# An antibody against a mixed-charge site on an archaeal ribosomal protein

A surface where acidic and basic side chains alternate is awkward to bind. It offers little hydrophobic area, and every charge that is covered must trade its water for a suitable partner. That is the problem posed by this site on an archaeal protein containing the large ribosomal subunit uL15/eL18 domain.

Target sequence: MISQTLIKQREKRKTNPALVEIIEFARKKELLELAKRLSGPTRKQTKINVGEIDRLKEKNILVIGKVLGEGEIEHKINISALSFSKQAKEKLKKAGCEIRTIKEEIEKNHKLEGVKII

Starting antibody Fv: VH: QVHLVQSGSELKKPGASVKVSCKASGYTFTDYRMKWVRQAPGQGLEWMGWITAGIGVTAYAQGFTGRFVFSLDTSVDTAFLEISSLKTEDTGIYYCATRFEVLPESDDDLVIYRPVWGRGTLVTVSS VL: QSVLTQPPSASGTPGQSVNISCSGSSSNIGKNSVYWYQQLPGTAPKLLIYRNNERPSGVPDRFSGSKSDTSASLAISGLRSEDEADYYCATSDNSTDLDLFGGGTKLTVL

The predicted pose of the binder on its target:
Amino acid sequence: MISQTLIKQREKRKTNPALVEIIEFARKKELLELAKRLSGPTRKQTKINVGEIDRLKEKNILVIGKVLGEGEIEHKINISALSFSKQAKEKLKKAGCEIRTIKEEIEKNHKLEGVKII
Amino acid sequence: QVHLVQSGSELKKPGASVKVSCKASGYTFTDYRMKWVRQAPGQGLEWMGWITAGIGVTAYAQGFTGRFVFSLDTSVDTAFLEISSLKTEDTGIYYCATRFEVLPESDDDLVIYRPVWGRGTLVTVSS
Amino acid sequence: QSVLTQPPSASGTPGQSVNISCSGSSSNIGKNSVYWYQQLPGTAPKLLIYRNNERPSGVPDRFSGSKSDTSASLAISGLRSEDEADYYCATSDNSTDLDLFGGGTKLTVL
């Protein structure tokens, strides 16, 4: 069972208003597992390079954390994250990738069907 | 089977133009980048640059930013290299290359990408 | 300007081992996968090694690749006369978002 109360308590401890907004949006859309993971410790958020993403079989990816620009990505994927480095964004765009915020991804795909969360 | 089929040899005079084709099959053309390589006679391999199929974004290596143009026709999964104002030093073999995804047998394994090359198109520029 | 540096030539006798080096930088070999190609006289290049040390199906295990820091190496053990060819390293460069070839190494089997 995922506790809405626990998520709300964690949310109050966060100092980043943009992160709090995303957690609240996920809760309102009944994506409680995502909201729980977003509300976790910030230092445990994912940091992943485009070169690592390039090697994943999944083509629809949501990153709870930051996407960095090391390595190469040479194929099209759909990707959302909390943030992207400038180099990561440039490489993803040049590969023809669809880049979204997590909020935009939820708006397009309300149940996150077929989305790998990492 | 992934295949890249290139157009046949070309014999041209200086000042003319040539358009080399590279027809792709066996994979989703618009999901991957097409790369071009030149090899002048007796010389090494040179990356000329790439074009992202589907969106047409290009990058050209130094020395290839002028008379060399990459283009696409996605209705027939074909990439093109056009060389204008041909010079005798443009003589060489021109390759297209891409990579494709080979899915692993285990869900825990990473995707394997393998380069695939066309056989090359000889362009001869001679007076 | 990014460059991959290979020795212009290498040689060995049948049965010996040879290493071909490829030196780059932190923006290319240091961050990205290295590929090795064999080009026999009068033929198109053939992939020998991808992802630093992986062999495609049909490439004998006497060909091996390695990478350390900003350098890569192709090792060929048990040299055979048919190994006489040009060998190229290749990688991507993060500073330009373009690919690079080394200048090539002509291997002679004596």

Nothing here comes from an experiment: the structures and all effects on binding are computed predictions. HC and LC mark the antibody's heavy and light chains, each numbered sequentially. Every mutant is built on the best design so far, the baseline, and compared with it.

At the start, the heavy chain meets target Asp54, Arg55, Glu74 and the helix end around Lys94, while the light chain reaches target Glu70, Lys91 and Lys94.

## 1. HC Tyr32→Lys

HC Tyr32, in CDR-H1, rests against target His75. The calculation favors lysine here, and the mutant becomes the baseline.

The lysine only grazes target Glu74 and His75, while LC Ser92 gains contact with target Glu72. Extra positive charge near the glutamates may help, but no new salt bridge accounts for the gain.

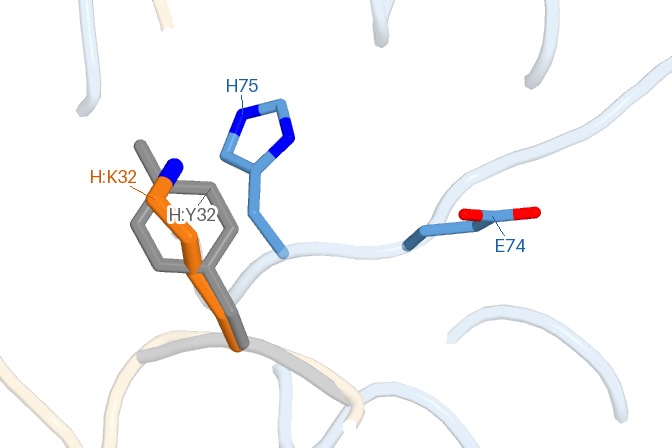
HC Tyr32→Lys, with the old side chain in gray, the new one in orange, and target Glu74 and His75 in blue. Throughout, dashed lines are the polar contacts of just the one model drawn; a bond that most other predictions lack is treated as absent in the text.

## 2. HC Val57→Ile and LC Asn94→Asp

HC Val57, in CDR-H2, leans on target Lys94. LC Asn94, in CDR-L3, touches target Glu70 and hydrogen-bonds to Lys91 and the Gly71 backbone. Together the swaps are disfavored, and neither is kept.

The isoleucine still meets target Lys94, which gains a salt bridge to LC Asp97. The new aspartate pairs with target Lys91 but gives up the asparagine's other contacts. A neutral amide may suit the spot better, though the swaps cannot be separated.

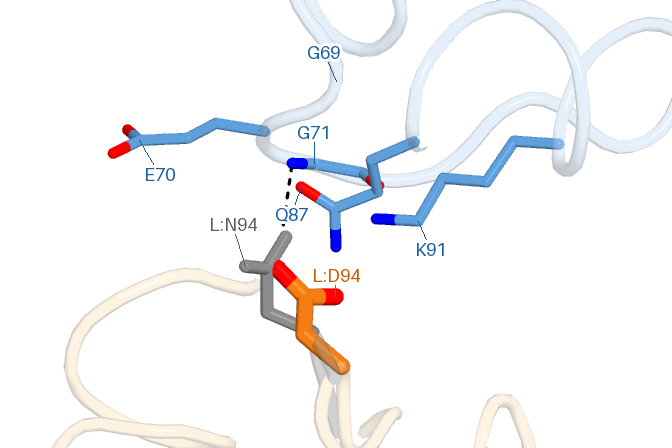
LC Asn94→Asp with target Glu70, Gly71, Gln87 and Lys91.

## 3. LC Ser92→Tyr and LC Asp99→Trp

Both positions lie in CDR-L3. LC Ser92 hydrogen-bonds to target Glu72, and LC Asp99 sits near the like charge of target Glu74. This pair is favored by the calculation and carried forward.

The tyrosine lies over target Gly71 and Glu72 and hydrogen-bonds to Lys91, while the tryptophan covers Glu72 and hydrogen-bonds to it. HC Arg33 and HC Lys35 also gain salt bridges to that glutamate. Elsewhere, HC Asp107 gains a backbone hydrogen bond with target Lys57, and HC Asp31 stops packing against target Lys76. Aromatic cover and relief of repulsion are both plausible causes, and neither swap can claim the credit alone.

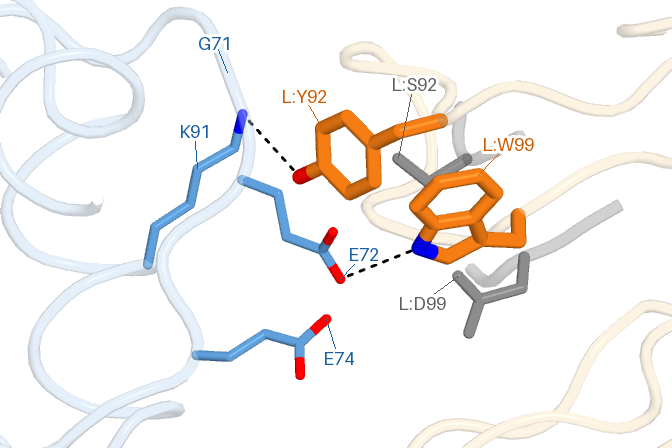
LC Ser92→Tyr and LC Asp99→Trp with target Gly71, Glu72, Glu74 and Lys91.

## 4. HC Val57→Pro

Proline replaces the CDR-H2 valine that contacts target Lys94. The calculation strongly disfavors it, so valine stays.

The complex is too uncertain for its contacts to be read. Unlike valine or isoleucine, proline lacks a backbone NH and locks a backbone angle, which could distort this loop.

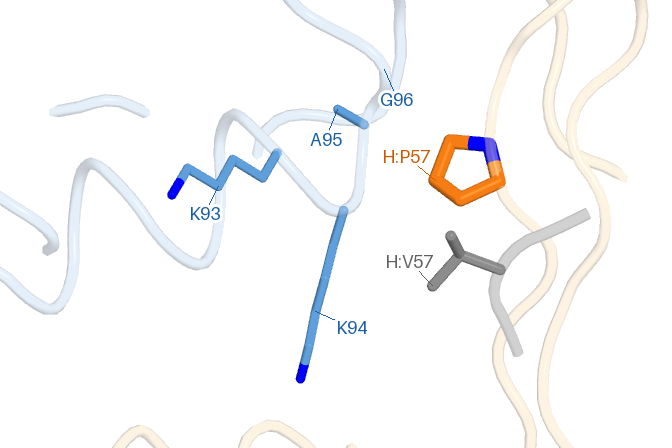
HC Val57→Pro with target Lys93, Lys94, Ala95 and Gly96.

## 5. HC Arg33→Thr

HC Arg33, in CDR-H1, forms a salt bridge with target Glu72 and lies along Glu74. Threonine is heavily disfavored, and the baseline stands.

The shorter residue still touches target Glu74 and hydrogen-bonds to its backbone, but Glu72 loses its bridges to both this position and HC Lys35. A hydrogen bond from HC Val111 to target Arg55 also goes. New polar contacts from LC Asp97 and LC Trp99 apparently cannot make up for the lost charge pairing.

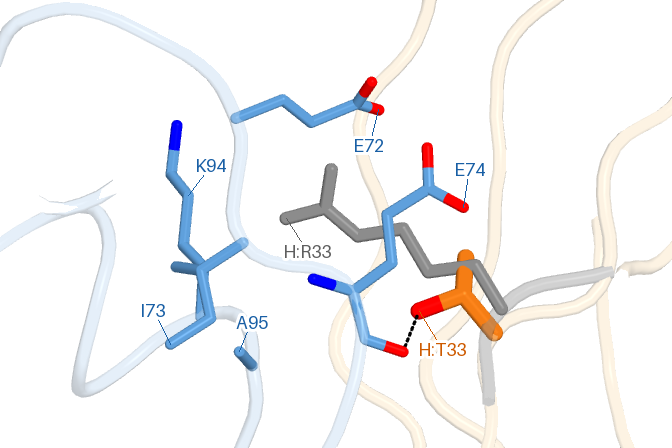
HC Arg33→Thr with target Glu72, Ile73 and Glu74.

## 6. HC Leu110→Pro

HC Leu110, in CDR-H3, sits against target Arg55. The calculation is essentially indifferent to proline here, and leucine is retained.

Proline keeps that contact, although neighboring HC Val111 loses a backbone hydrogen bond to the same arginine. The position seems not to need leucine's exact shape.

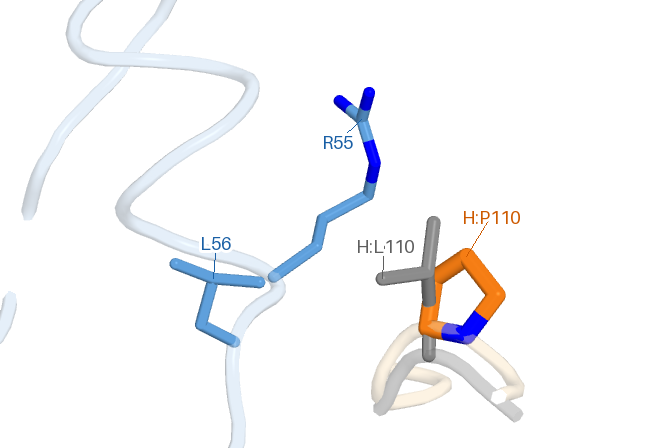
HC Leu110→Pro with target Arg55 and Leu56.

## 7. LC Asn32→Glu

LC Asn32, in CDR-L1, makes only glancing contact with target Gly71. Glutamate is favored and joins the baseline.

It hydrogen-bonds to the target Gly71 backbone. Glycine leaves its main chain accessible, and the longer side chain probably supplies the reach, even with acidic target Glu70 next door.

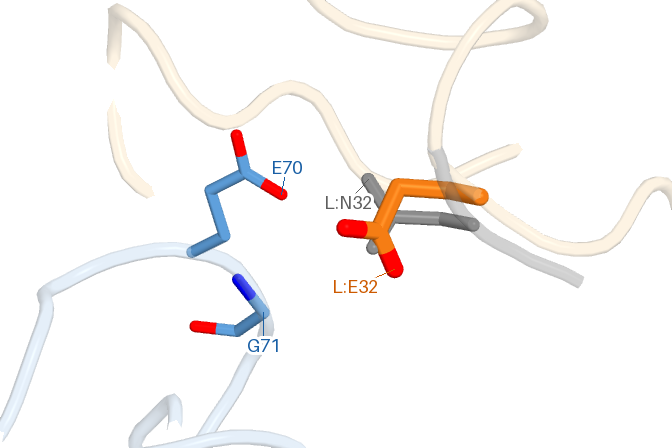
LC Asn32→Glu with target Glu70 and Gly71.

## 8. LC Tyr92→Asp

LC Tyr92 covers target Gly71 and Glu72 and hydrogen-bonds to Lys91. The aspartate mutant is disfavored by a wide margin and dropped.

No reliable binding geometry emerges. A likely explanation is that the swap removes the ring's packing while placing a negative charge beside target Glu72.

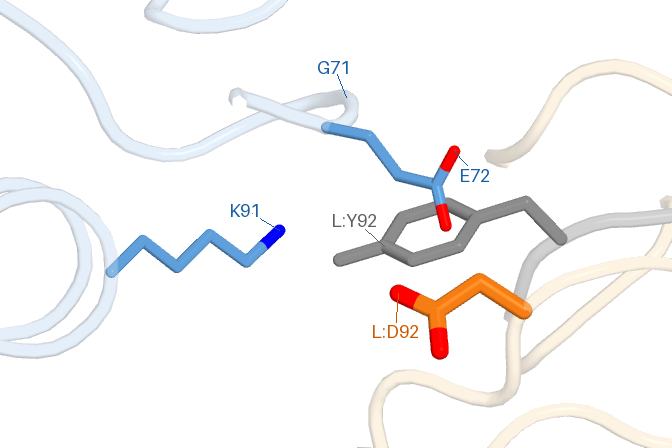
LC Tyr92→Asp with target Gly71, Glu72 and Lys91.

## 9. LC Tyr92→Thr

The same tyrosine, spanning target Gly71, Glu72 and Lys91, now gives way to a small, neutral alcohol. The calculation strongly disfavors this too, and tyrosine remains.

Threonine scarcely reaches target Glu72, which loses its bridge to HC Lys35, and LC Asn94 loses its hydrogen bond to target Gly71. Salt bridges do appear, from HC Glu101 to target Lys59 and from LC Glu32 to target Lys91, without rescuing the mutant. Since a neutral replacement also fares badly, the missing ring is probably the common cause.

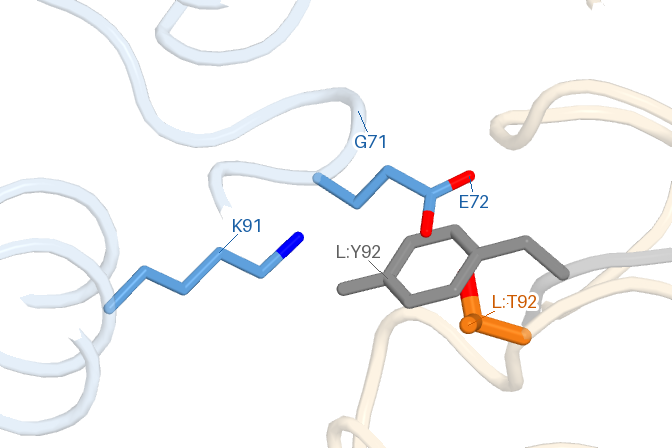
LC Tyr92→Thr with target Gly71, Glu72 and Lys91.

## 10. HC Arg33→Leu and HC Arg99→Leu

Both arginines lie against target Glu74. HC Arg33 pairs with target Glu72, and HC Arg99, in CDR-H3, with target Asp54 and Glu74. The double leucine mutant is sharply disfavored and set aside.

The antibody can no longer be placed with confidence. Leucines presumably leave the target's carboxylates short of partners, but the share of each swap is unknown.

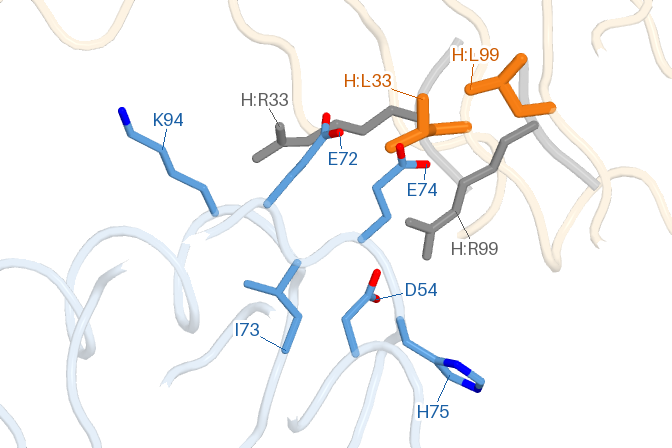
HC Arg33→Leu and HC Arg99→Leu, laid onto the baseline's pose, with target Asp54, Glu72 and Glu74.

## 11. LC Lys31→Arg

LC Lys31, in CDR-L1, lies against target Glu70 and forms a salt bridge with it. Arginine is neither favored nor disfavored, so lysine stays.

Arginine reproduces both interactions, and HC Tyr113 gains a hydrogen bond to target His75. Either cation appears to serve.

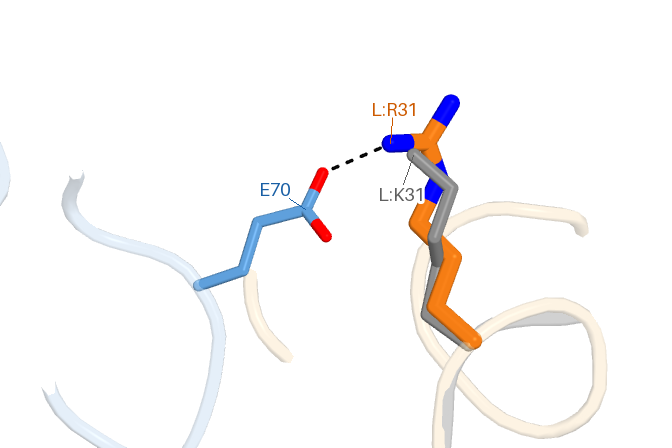
LC Lys31→Arg with target Glu70.

## 12. HC Asp31→Glu and HC Arg99→Asn

HC Asp31, in CDR-H1, only brushes target Lys59, Glu74 and His75, whereas HC Arg99 bridges target Asp54 and Glu74. The calculation disfavors the combination, leaving the baseline unchanged.

The glutamate makes a main-chain hydrogen bond with the target Lys76 backbone, and HC Lys32 and HC Tyr113 settle against target His75. The asparagine hydrogen-bonds to target Glu74, but the arginine's salt bridges vanish, as does a backbone hydrogen bond between HC Arg33 and that glutamate. Lost charge is the likelier cause, though neither swap is tested alone.

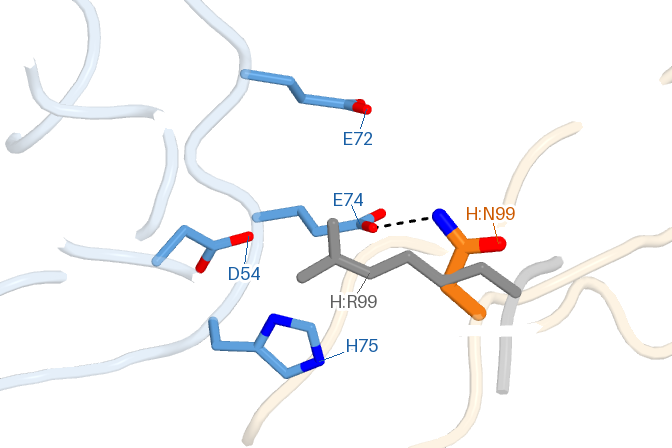
HC Arg99→Asn with target Asp54, Glu72, Glu74 and His75.

## 13. HC Arg33→Asp

This swap reverses the charge of the residue that pairs with target Glu72 and contacts Glu74. It is strongly disfavored, and arginine is kept.

The predicted complex is too doubtful to interpret. Repulsion from the glutamates is plausible, but threonine's result suggests that simply losing arginine is already costly.

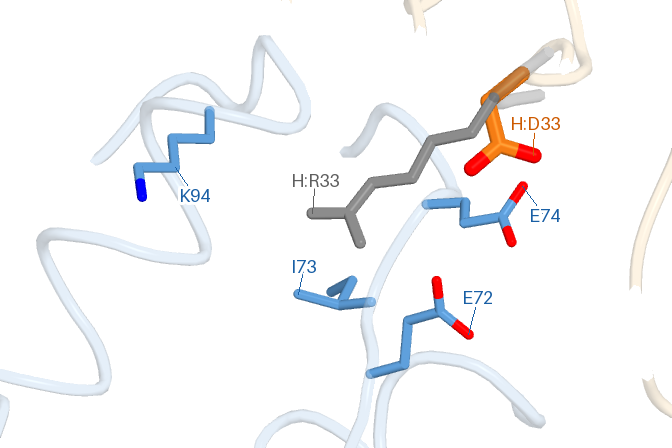
HC Arg33→Asp, laid onto the baseline's pose, with target Glu72, Ile73, Glu74 and Lys94.

## 14. HC Ile112→Ala

HC Ile112, in CDR-H3, has no consistent contact with the target. Alanine comes out about level in the calculation and is not adopted.

It just skims target Arg55, which suggests that this side chain contributes little to the interface.

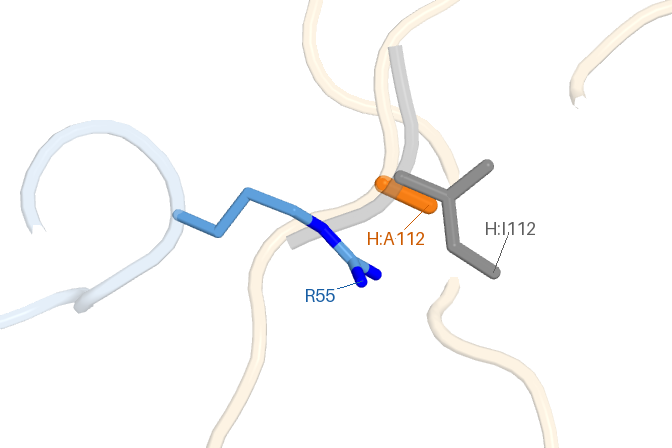
HC Ile112→Ala with target Arg55.

## What this target wants

The best design overall is mutant 7, carrying HC Tyr32→Lys, LC Asn32→Glu, LC Ser92→Tyr and LC Asp99→Trp. The calculation strongly favors it over the start and predicts its interface with confidence.

Final design: VH: QVHLVQSGSELKKPGASVKVSCKASGYTFTDKRMKWVRQAPGQGLEWMGWITAGIGVTAYAQGFTGRFVFSLDTSVDTAFLEISSLKTEDTGIYYCATRFEVLPESDDDLVIYRPVWGRGTLVTVSS VL: QSVLTQPPSASGTPGQSVNISCSGSSSNIGKESVYWYQQLPGTAPKLLIYRNNERPSGVPDRFSGSKSDTSASLAISGLRSEDEADYYCATYDNSTDLWLFGGGTKLTVL

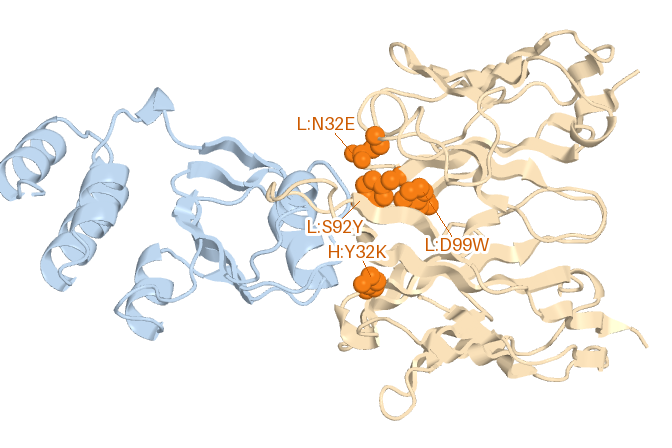
The whole final complex, with the target in pale blue, the antibody in pale orange and the side chains that differ from the start as orange spheres.

The predictions favor a positive cluster facing target Asp54, Glu72 and Glu74, supplied by HC Arg33, HC Lys35 and HC Arg99, with lysine preferred to tyrosine at nearby HC position 32. Beside it they favor aromatics that can also hydrogen-bond, LC Tyr92 and LC Trp99, over target Gly71 and Glu72, though only the tyrosine is tested separately. LC Glu32 reaches the target Gly71 backbone, and either lysine or arginine at LC position 31 suits target Glu70.

Around this center, the modelled interface has LC Asn94 hydrogen-bonding to target Gly71 and Lys91, HC Trp50 and HC Val57 against target Lys94, and HC Leu110, Val111 and Tyr113 against target Arg55. HC positions 110 and 112 tolerate the swaps tried. The predictions argue against removing the central arginines, shrinking LC Tyr92, or putting proline at HC position 57, and new salt bridges elsewhere do not appear to repay contacts lost around target Glu72.